Interviewer: The target is transcription elongation factor GreAB from Alteromonadales.

Target sequence: MKKQPEIIISTADLAELEFQIARIKQPDESIKALEDELARATIVSVKSIPSNVVTIDSQVTFKVSGSGRTFTKTLCLPSCMDKYDDSISIFAPIGSAIIGLSKGQSIEWKIQGVQQSVEIVNVNKNPLR

Starting minibinder: SNPIAEFLSKLNKEQREEAIVNLLDGLKAISIPLSNRIEKYKYKIQVIEEKKEPSKKEKAEKAELIAKIAAVQVELAPVYKDIKFLLDEQAQ

Backbone model:
Amino acid sequence: MKKQPEIIISTADLAELEFQIARIKQPDESIKALEDELARATIVSVKSIPSNVVTIDSQVTFKVSGSGRTFTKTLCLPSCMDKYDDSISIFAPIGSAIIGLSKGQSIEWKIQGVQQSVEIVNVNKNPLR
Amino acid sequence: SNPIAEFLSKLNKEQREEAIVNLLDGLKAISIPLSNRIEKYKYKIQVIEEKKEPSKKEKAEKAELIAKIAAVQVELAPVYKDIKFLLDEQAQ
């Protein structure tokens, strides 16, 4: 059995992620893992995406392994990082790990030889328009 | 020796467990923004690299961004080392 949860991705987010990944000349370990997750993802229409699923532009509260505190960041494209005061890139290690996860899910990943995990505590769809 | 290990050795079990959590909270509050900053710089470099004829100013900006990434990576390395040590201590 896989340790990793199945992710849920909208058709719009999938198209955007595929476009952005294609522009990366030297994808690192995190990007390659994201490509694998996208290949196995459950794909739904934009209107069918559950409100508790992490999407591009959603505000995510998460907890990282060993830590007692939570962190709240707005997941965004690299081109849009100035749009939010609390932005985190979908290609930062945490960002690529959490896209498509639902509230209550956890995923494990490795950064520079350090095994870590993240749990999704809450997801708010960003009210900015 | 490792200053964190020396500090922890002076604590009882309950104090040590609480200290490890607090130290990890602080280290992750440092590592998450720094890793995100690297992604900002990488994107700016990508934009310049996609131009057919980058200007002299843009070529200088790219070189500066590469140096900034290297500086952040130097800052991050000990942070990840300390995170690993503390996660290993927590698992014992």

Designer: All the structures and changes in binding we discuss are computed predictions, not measurements.

Interviewer: The first mutant is A29F+I32F+Y80M. What do those binder residues touch?

Designer: In helix 2, A29 grazes the target's R69 and F71, and I32 rests on its F62 and F71. Y80, in helix 3, lies against the target's I111 and Q112. The mutant is predicted to weaken binding. F32 reaches further, to V64 and I94, and M80 trades I111 for V114, but the binder's D25 and S35 lose contacts. The added bulk may displace helix 2, so the starting design remains the reference.

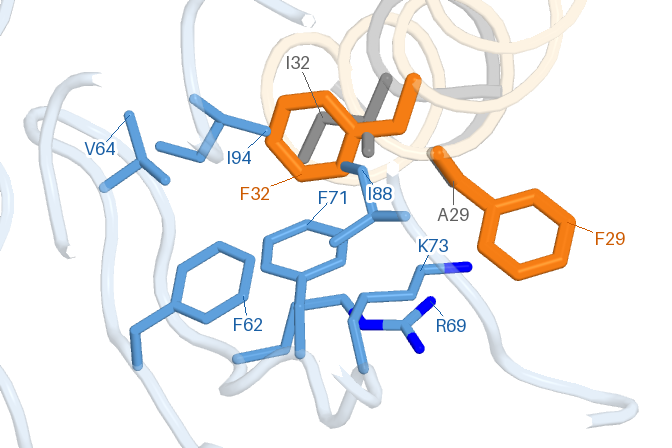
I32F and A29F near the target's F62, V64, R69 and F71, with old side chains gray, new ones orange and target residues blue. In every panel, a dashed line is a polar contact in that particular model; the description keeps to bonds found in a majority of the models.

Interviewer: What about A29F+N36S+K84R?

Designer: Besides the peripheral A29, this replaces N36, which hydrogen-bonds to the backbone of the target's S87 and S89 and touches I88, and K84, which leans on the target's V114. Predicted affinity is much lower. F29 settles on F71 and R84 bonds to the Q112 backbone, but S36 loses the bond to S87. Serine may be too short to bridge that strand, though the other edits could share the blame.

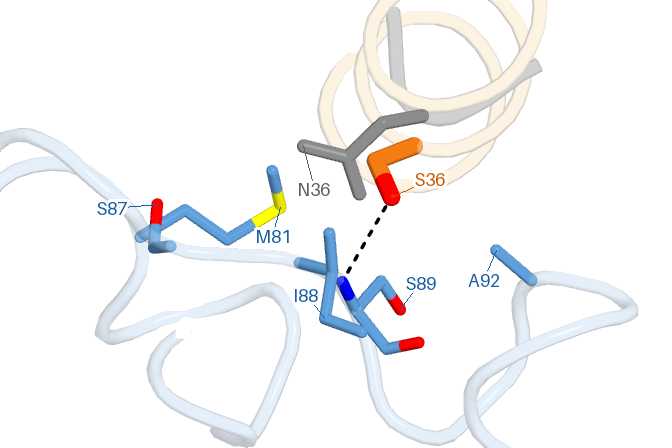
N36S beside the target's S87, I88 and S89.

Interviewer: And N36Q+E39P+Q90R?

Designer: N36 holds that same strand. E39 lies against the target's S89, F91 and A92, close to the like charge of its D28, and Q90 bonds to the backbone of its G66. The combination is expected to hurt badly, and no reliable complex emerges. Proline inside helix 2 is a plausible cause, since it interrupts helical hydrogen bonding, but it isn't tested alone.

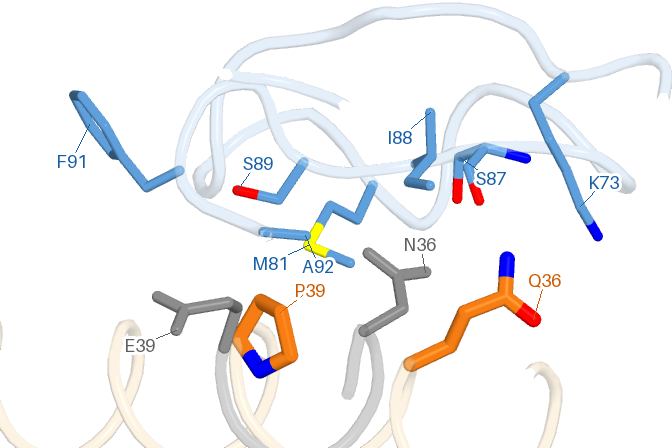
E39P and N36Q near the target's S87, S89, F91 and A92.

Interviewer: How does V21F+D25Y+A29Y fare?

Designer: V21 skims the target's loop from G66 to G68, and A29 skims R69 and F71. Between them, D25 hydrogen-bonds to the target's S67 and the backbone of G68 and R69. These edits are predicted to diminish binding sharply, leaving the binder's placement uncertain. A small carboxylate suits a loop offering backbone amides, whereas three aromatic rings probably crowd it.

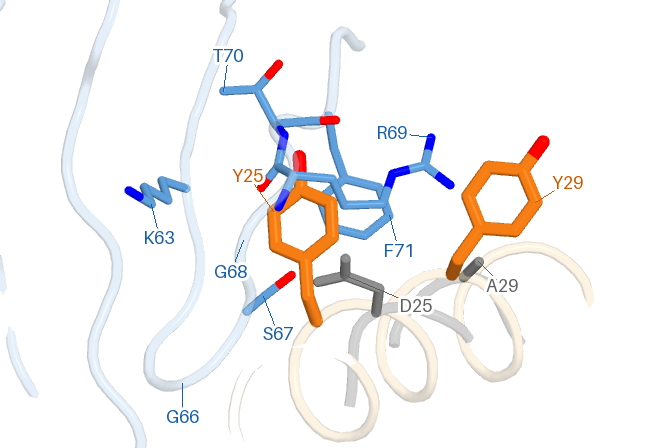
D25Y and A29Y by the target's S67, G68, R69 and F71.

Interviewer: What happens with Y43T+E50D+Y80M?

Designer: Y43 covers the target's P78 and S79, E50 forms a salt bridge with its R23, and Y80 meets its I111 and Q112. This set is predicted to be very harmful, with no dependable binding arrangement. Threonine lacks the ring that covers the proline, and aspartate has less reach toward the arginine. Either might matter.

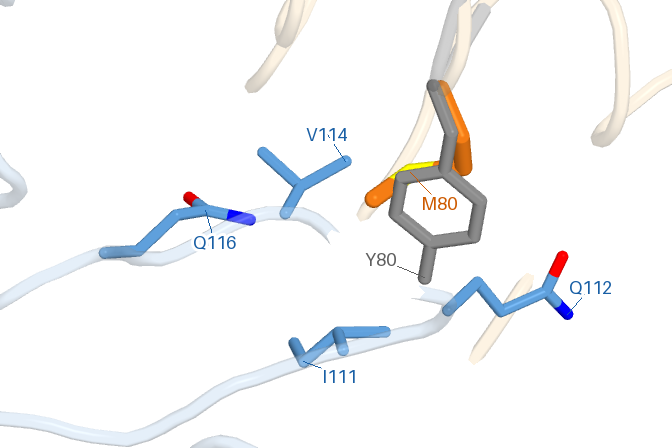
Y80M near the target's I111, Q112 and V114.

Interviewer: Next is Q46H+E50L+L87I.

Designer: Q46 and E50 both engage the target's R23, while L87 only brushes its S65, G66 and V114 through Q116. Predicted affinity drops steeply, and the binder finds no convincing position. Leucine at 50 cannot pair with arginine's charge, which is one possible cause among the three edits.

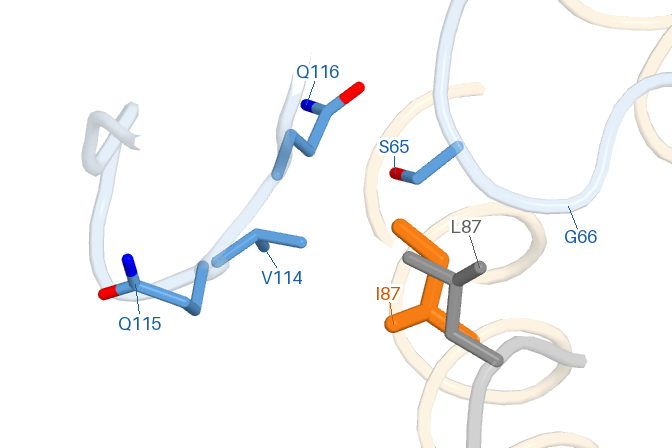
L87I near the target's S65, G66, V114 and Q116.

Interviewer: What does Y80V do on its own?

Designer: It removes the ring lying against the target's I111 and Q112, and it is predicted to strengthen binding. V80 keeps only Q112, but its neighbours gain. The binder's S35 now hydrogen-bonds to Q112, L76 rests on that same residue, and L87 meets the target's Q116. The binder's E39 is also no longer close to the target's D28. A smaller side chain seems to let the helices seat better. Y80V becomes the reference.

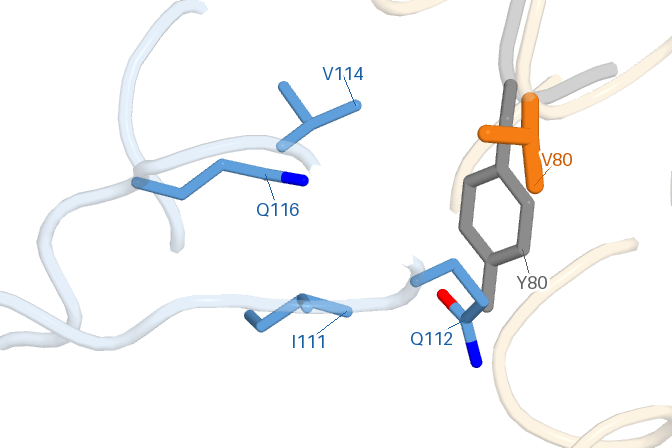
Y80V beside the target's I111, Q112, V114 and Q116.

Interviewer: From that reference, what about E49L?

Designer: E49, in helix 2, has only a glancing contact with the target's K25. The edit is predicted to weaken binding greatly, and no trustworthy complex forms. So slight a contact doesn't explain that, although the glutamate's charge could matter at longer range.

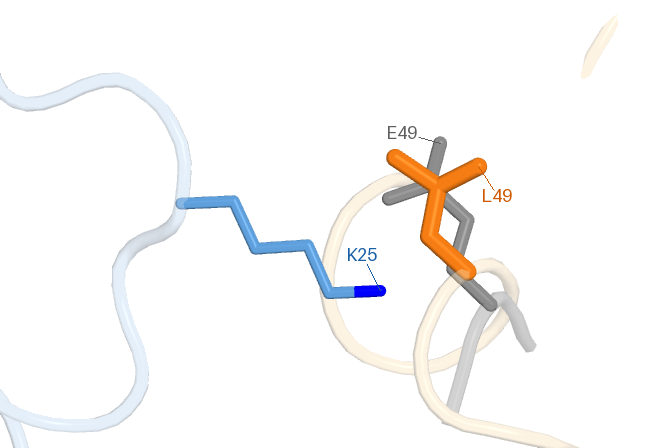
E49L near the target's K25.

Interviewer: And V80K?

Designer: V80 sits against the target's Q112. Lysine there is expected to hurt severely, and the binder's position becomes unclear. A long, charged side chain probably fits poorly where a compact nonpolar one sits between the two proteins.

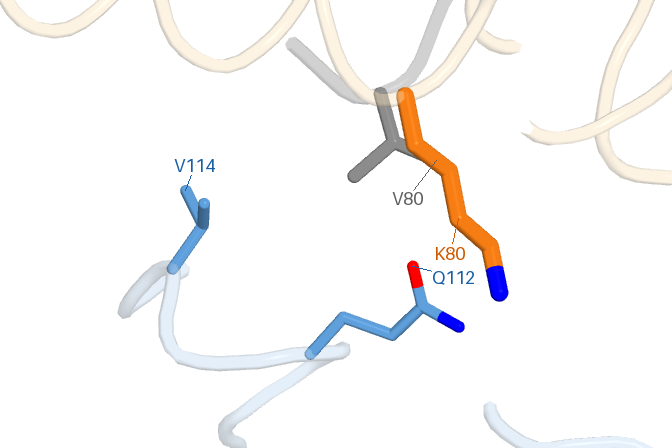
V80K beside the target's Q112 and V114.

Interviewer: What is the prediction for Q73E?

Designer: Q73, in helix 3, makes no lasting contact with the target. The edit is predicted to be harmful. E73 makes none either, and the binder's K42 even gains a salt bridge with the target's D28, so the contacts leave this result unexplained.

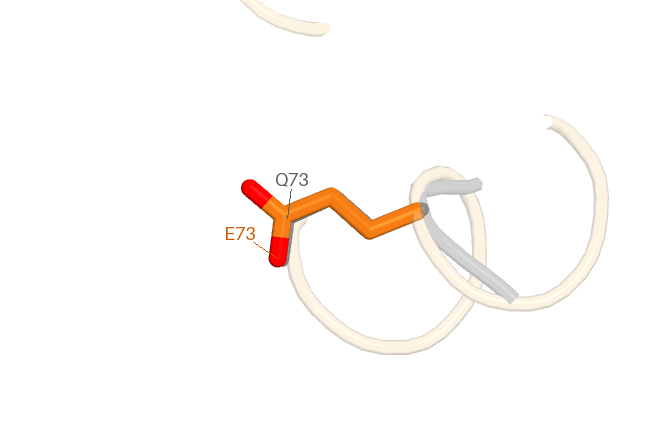
Q73E, with no target residue near enough to be drawn.

Interviewer: Then comes E39D.

Designer: E39 lies along the target's S89, F91 and A92. With aspartate, predicted affinity is far lower and the docking is unreliable. The charge is unchanged, which suggests that length matters. Glutamate's extra methylene may supply the packing, and it is also better suited to a helix.

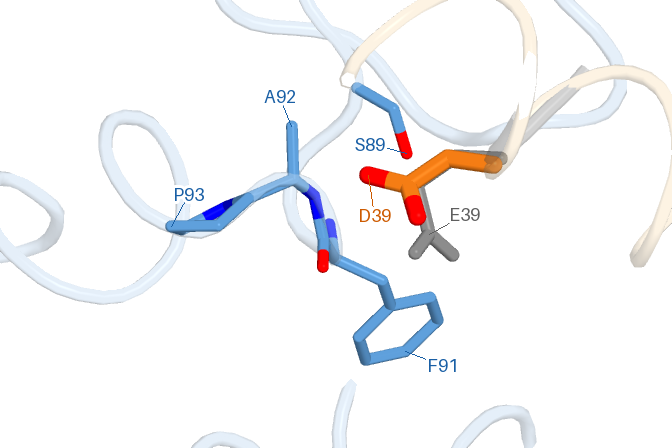
E39D beside the target's S89, F91 and A92.

Interviewer: How about L87I by itself?

Designer: In this reference, L87 rests on the target's Q116. The swap is predicted to diminish binding. I87 keeps that contact, while the binder's K28 gains a bond to the target's S65 backbone and its E49 meets the target's K25. None of that accounts for a loss, but isoleucine's branch near the backbone may suit the helix less well.

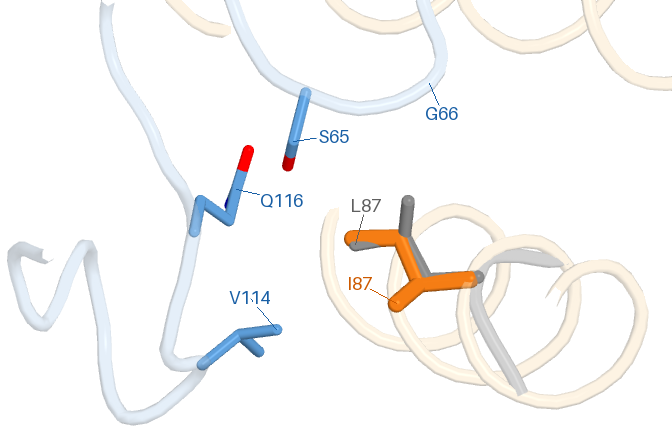
L87I near the target's V114 and Q116.

Interviewer: What about N36F+E50K+L87Q?

Designer: N36 bonds to the target's strand at S87 and S89, E50 pairs with its R23, and L87 touches its Q116. Together the edits are predicted to be highly harmful, with no credible pose. Phenylalanine's ring cannot make those backbone bonds, and lysine would put a positive charge opposite arginine, though their effects can't be separated.

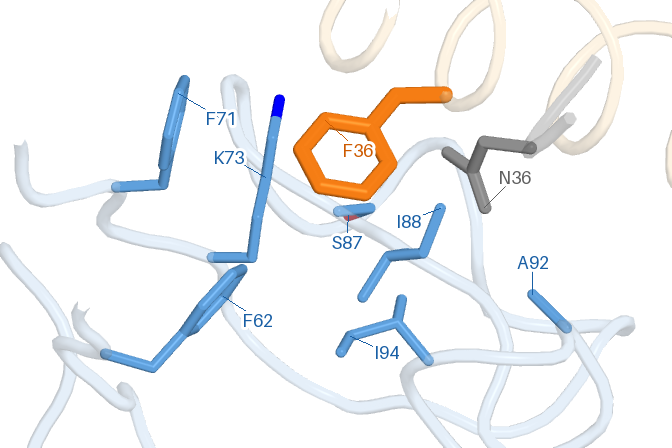
N36F among the target's F71, K73, S87 and I88.

Interviewer: And the single edit K40Y?

Designer: K40 lies against the target's M81 and, in this reference, forms a salt bridge with its D82. Tyrosine is predicted to weaken binding substantially, and the complex becomes doubtful. Lysine probably does two jobs, offering its hydrocarbon stem to methionine and its charged tip to aspartate. Tyrosine cannot supply that charge.

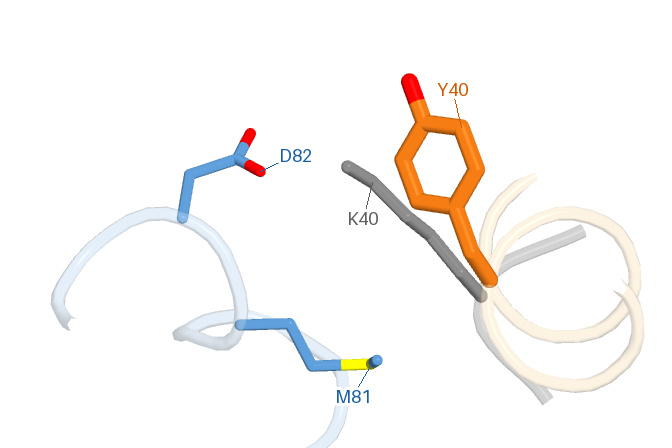
K40Y beside the target's M81 and D82.

Interviewer: Where does V21P+A29K+E50A lead?

Designer: V21 and A29 sit at the fringe of the target's stretch from G66 to F71, and E50 pairs with its R23. This mutant is expected to hurt a great deal, and it has no well-defined placement. Proline may distort helix 2, K29 would bring positive charge near the target's R69, and A50 cannot form the salt bridge. Any of these could contribute.

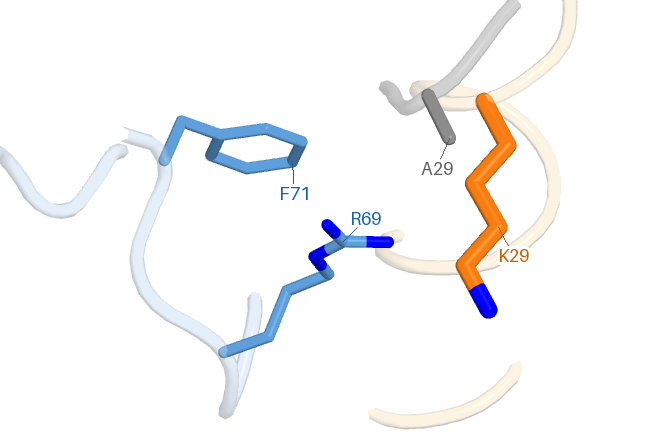
A29K near the target's R69 and F71.

Interviewer: What does E49A do?

Designer: It removes the glutamate that grazes the target's K25. Predicted affinity is much lower. A49 makes no lasting contact, and although the binder's K28 and V80 gain contacts, its S35 loses the bond to Q112, its L87 leaves Q116, and its E39 again approaches the target's D28. Since both leucine and alanine fare poorly, the glutamate itself seems to matter, perhaps by influencing how the whole binder sits.

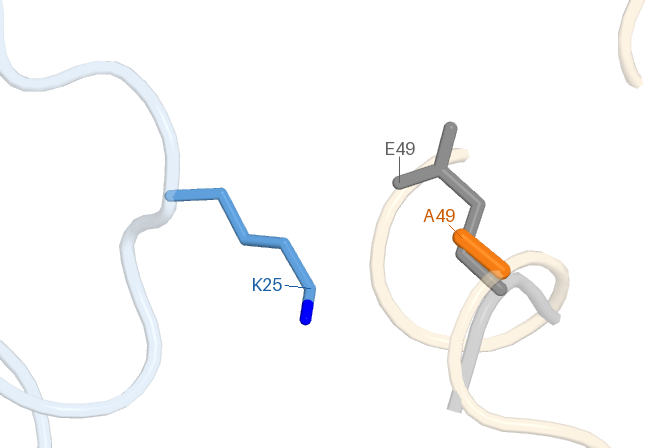
E49A near the target's K25.

Interviewer: And L76V?

Designer: L76, in helix 3, presses against the target's Q112. Shortening it is predicted to be harmful. V76 hardly reaches Q112, and a new contact between the binder's I32 and the target's I94 apparently doesn't compensate. This position seems to need leucine's length.

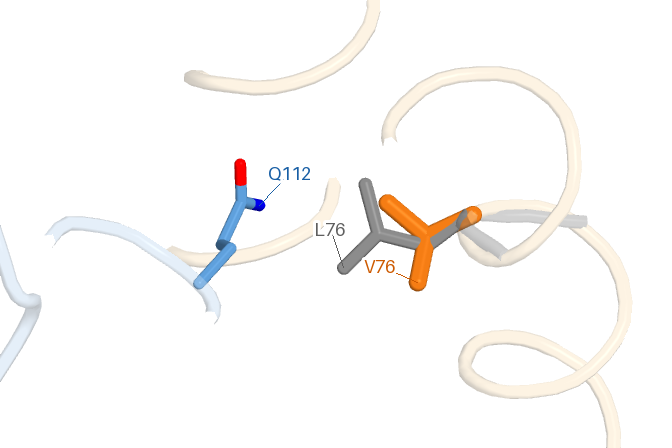
L76V beside the target's Q112.

Interviewer: What about K28L+V80I+Q90R?

Designer: K28 lies on the target's V64 and F71 and, in this reference, hydrogen-bonds to its Q116. V80 touches the target's Q112, and Q90 bonds to its G66 backbone. The mutant is predicted to boost binding and becomes the reference. L28 keeps V64 and F71, I80 keeps Q112, and R90 bonds to the S65 backbone instead. The Q116 bond goes, and the binder's L24 and D25 lose their contacts with G66 and S67, respectively. Leucine may suit that hydrophobic patch better than a charged lysine, but no edit can be credited alone.

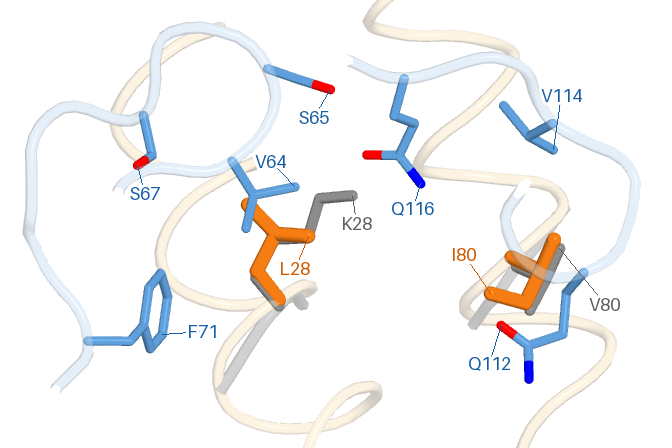
K28L and V80I near the target's V64, F71 and Q112.

Interviewer: Which design is best overall?

Designer: That one, which differs from the start by K28L+Y80I+Q90R. Its predicted affinity is far higher than the starting design's, and its interface is modelled with confidence.

Final sequence: SNPIAEFLSKLNKEQREEAIVNLLDGLLAISIPLSNRIEKYKYKIQVIEEKKEPSKKEKAEKAELIAKIAAVQVELAPVIKDIKFLLDERAQ

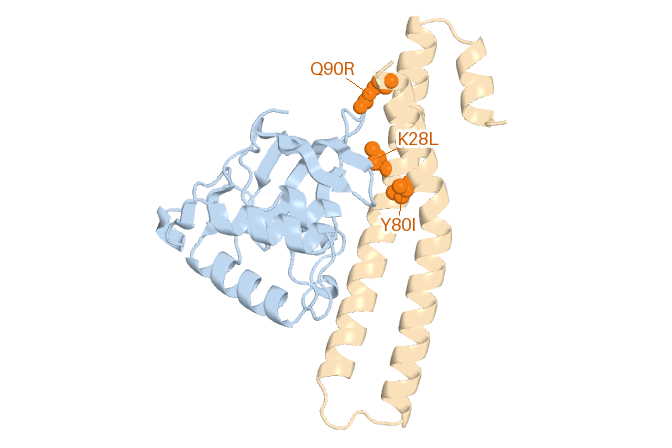
The whole final complex, with the target pale blue, the binder pale orange and side chains that differ from the start as orange spheres.

Interviewer: So what does this target want from a binder?

Designer: Along helix 2, the predictions favor aliphatic side chains at 28 and 32 against the target's V64 and F71, with polar anchors on either side: D25 for the backbone of G68 and R69, S35 for Q112, and N36 for the backbone of S87 and S89. Further along, they favor a full-length glutamate at 39, lysine at 40 for the target's M81 and D82, and glutamate at 49 despite its faint contact. Y43 on the target's P78 and the Q46 and E50 pair at its R23 also belong to the modelled interface, though, like D25 and N36, they change only in combinations.

In helix 3, the predictions favor leucine at 76 and a compact, branched nonpolar residue at 80, both against the target's Q112, plus leucine at 87 against Q116. K84 covers the target's V114, and R90 reaches its S65 backbone.

They disfavor tyrosine or lysine at 80, shorter side chains at 39 or 76, loss of charge at 40 or 49, isoleucine at 87 and glutamate at 73. More tentatively, since the evidence comes from combined edits, they argue against prolines in helix 2, aromatic rings crowding the target's G66 to F71 stretch, and giving up the salt bridge to its R23.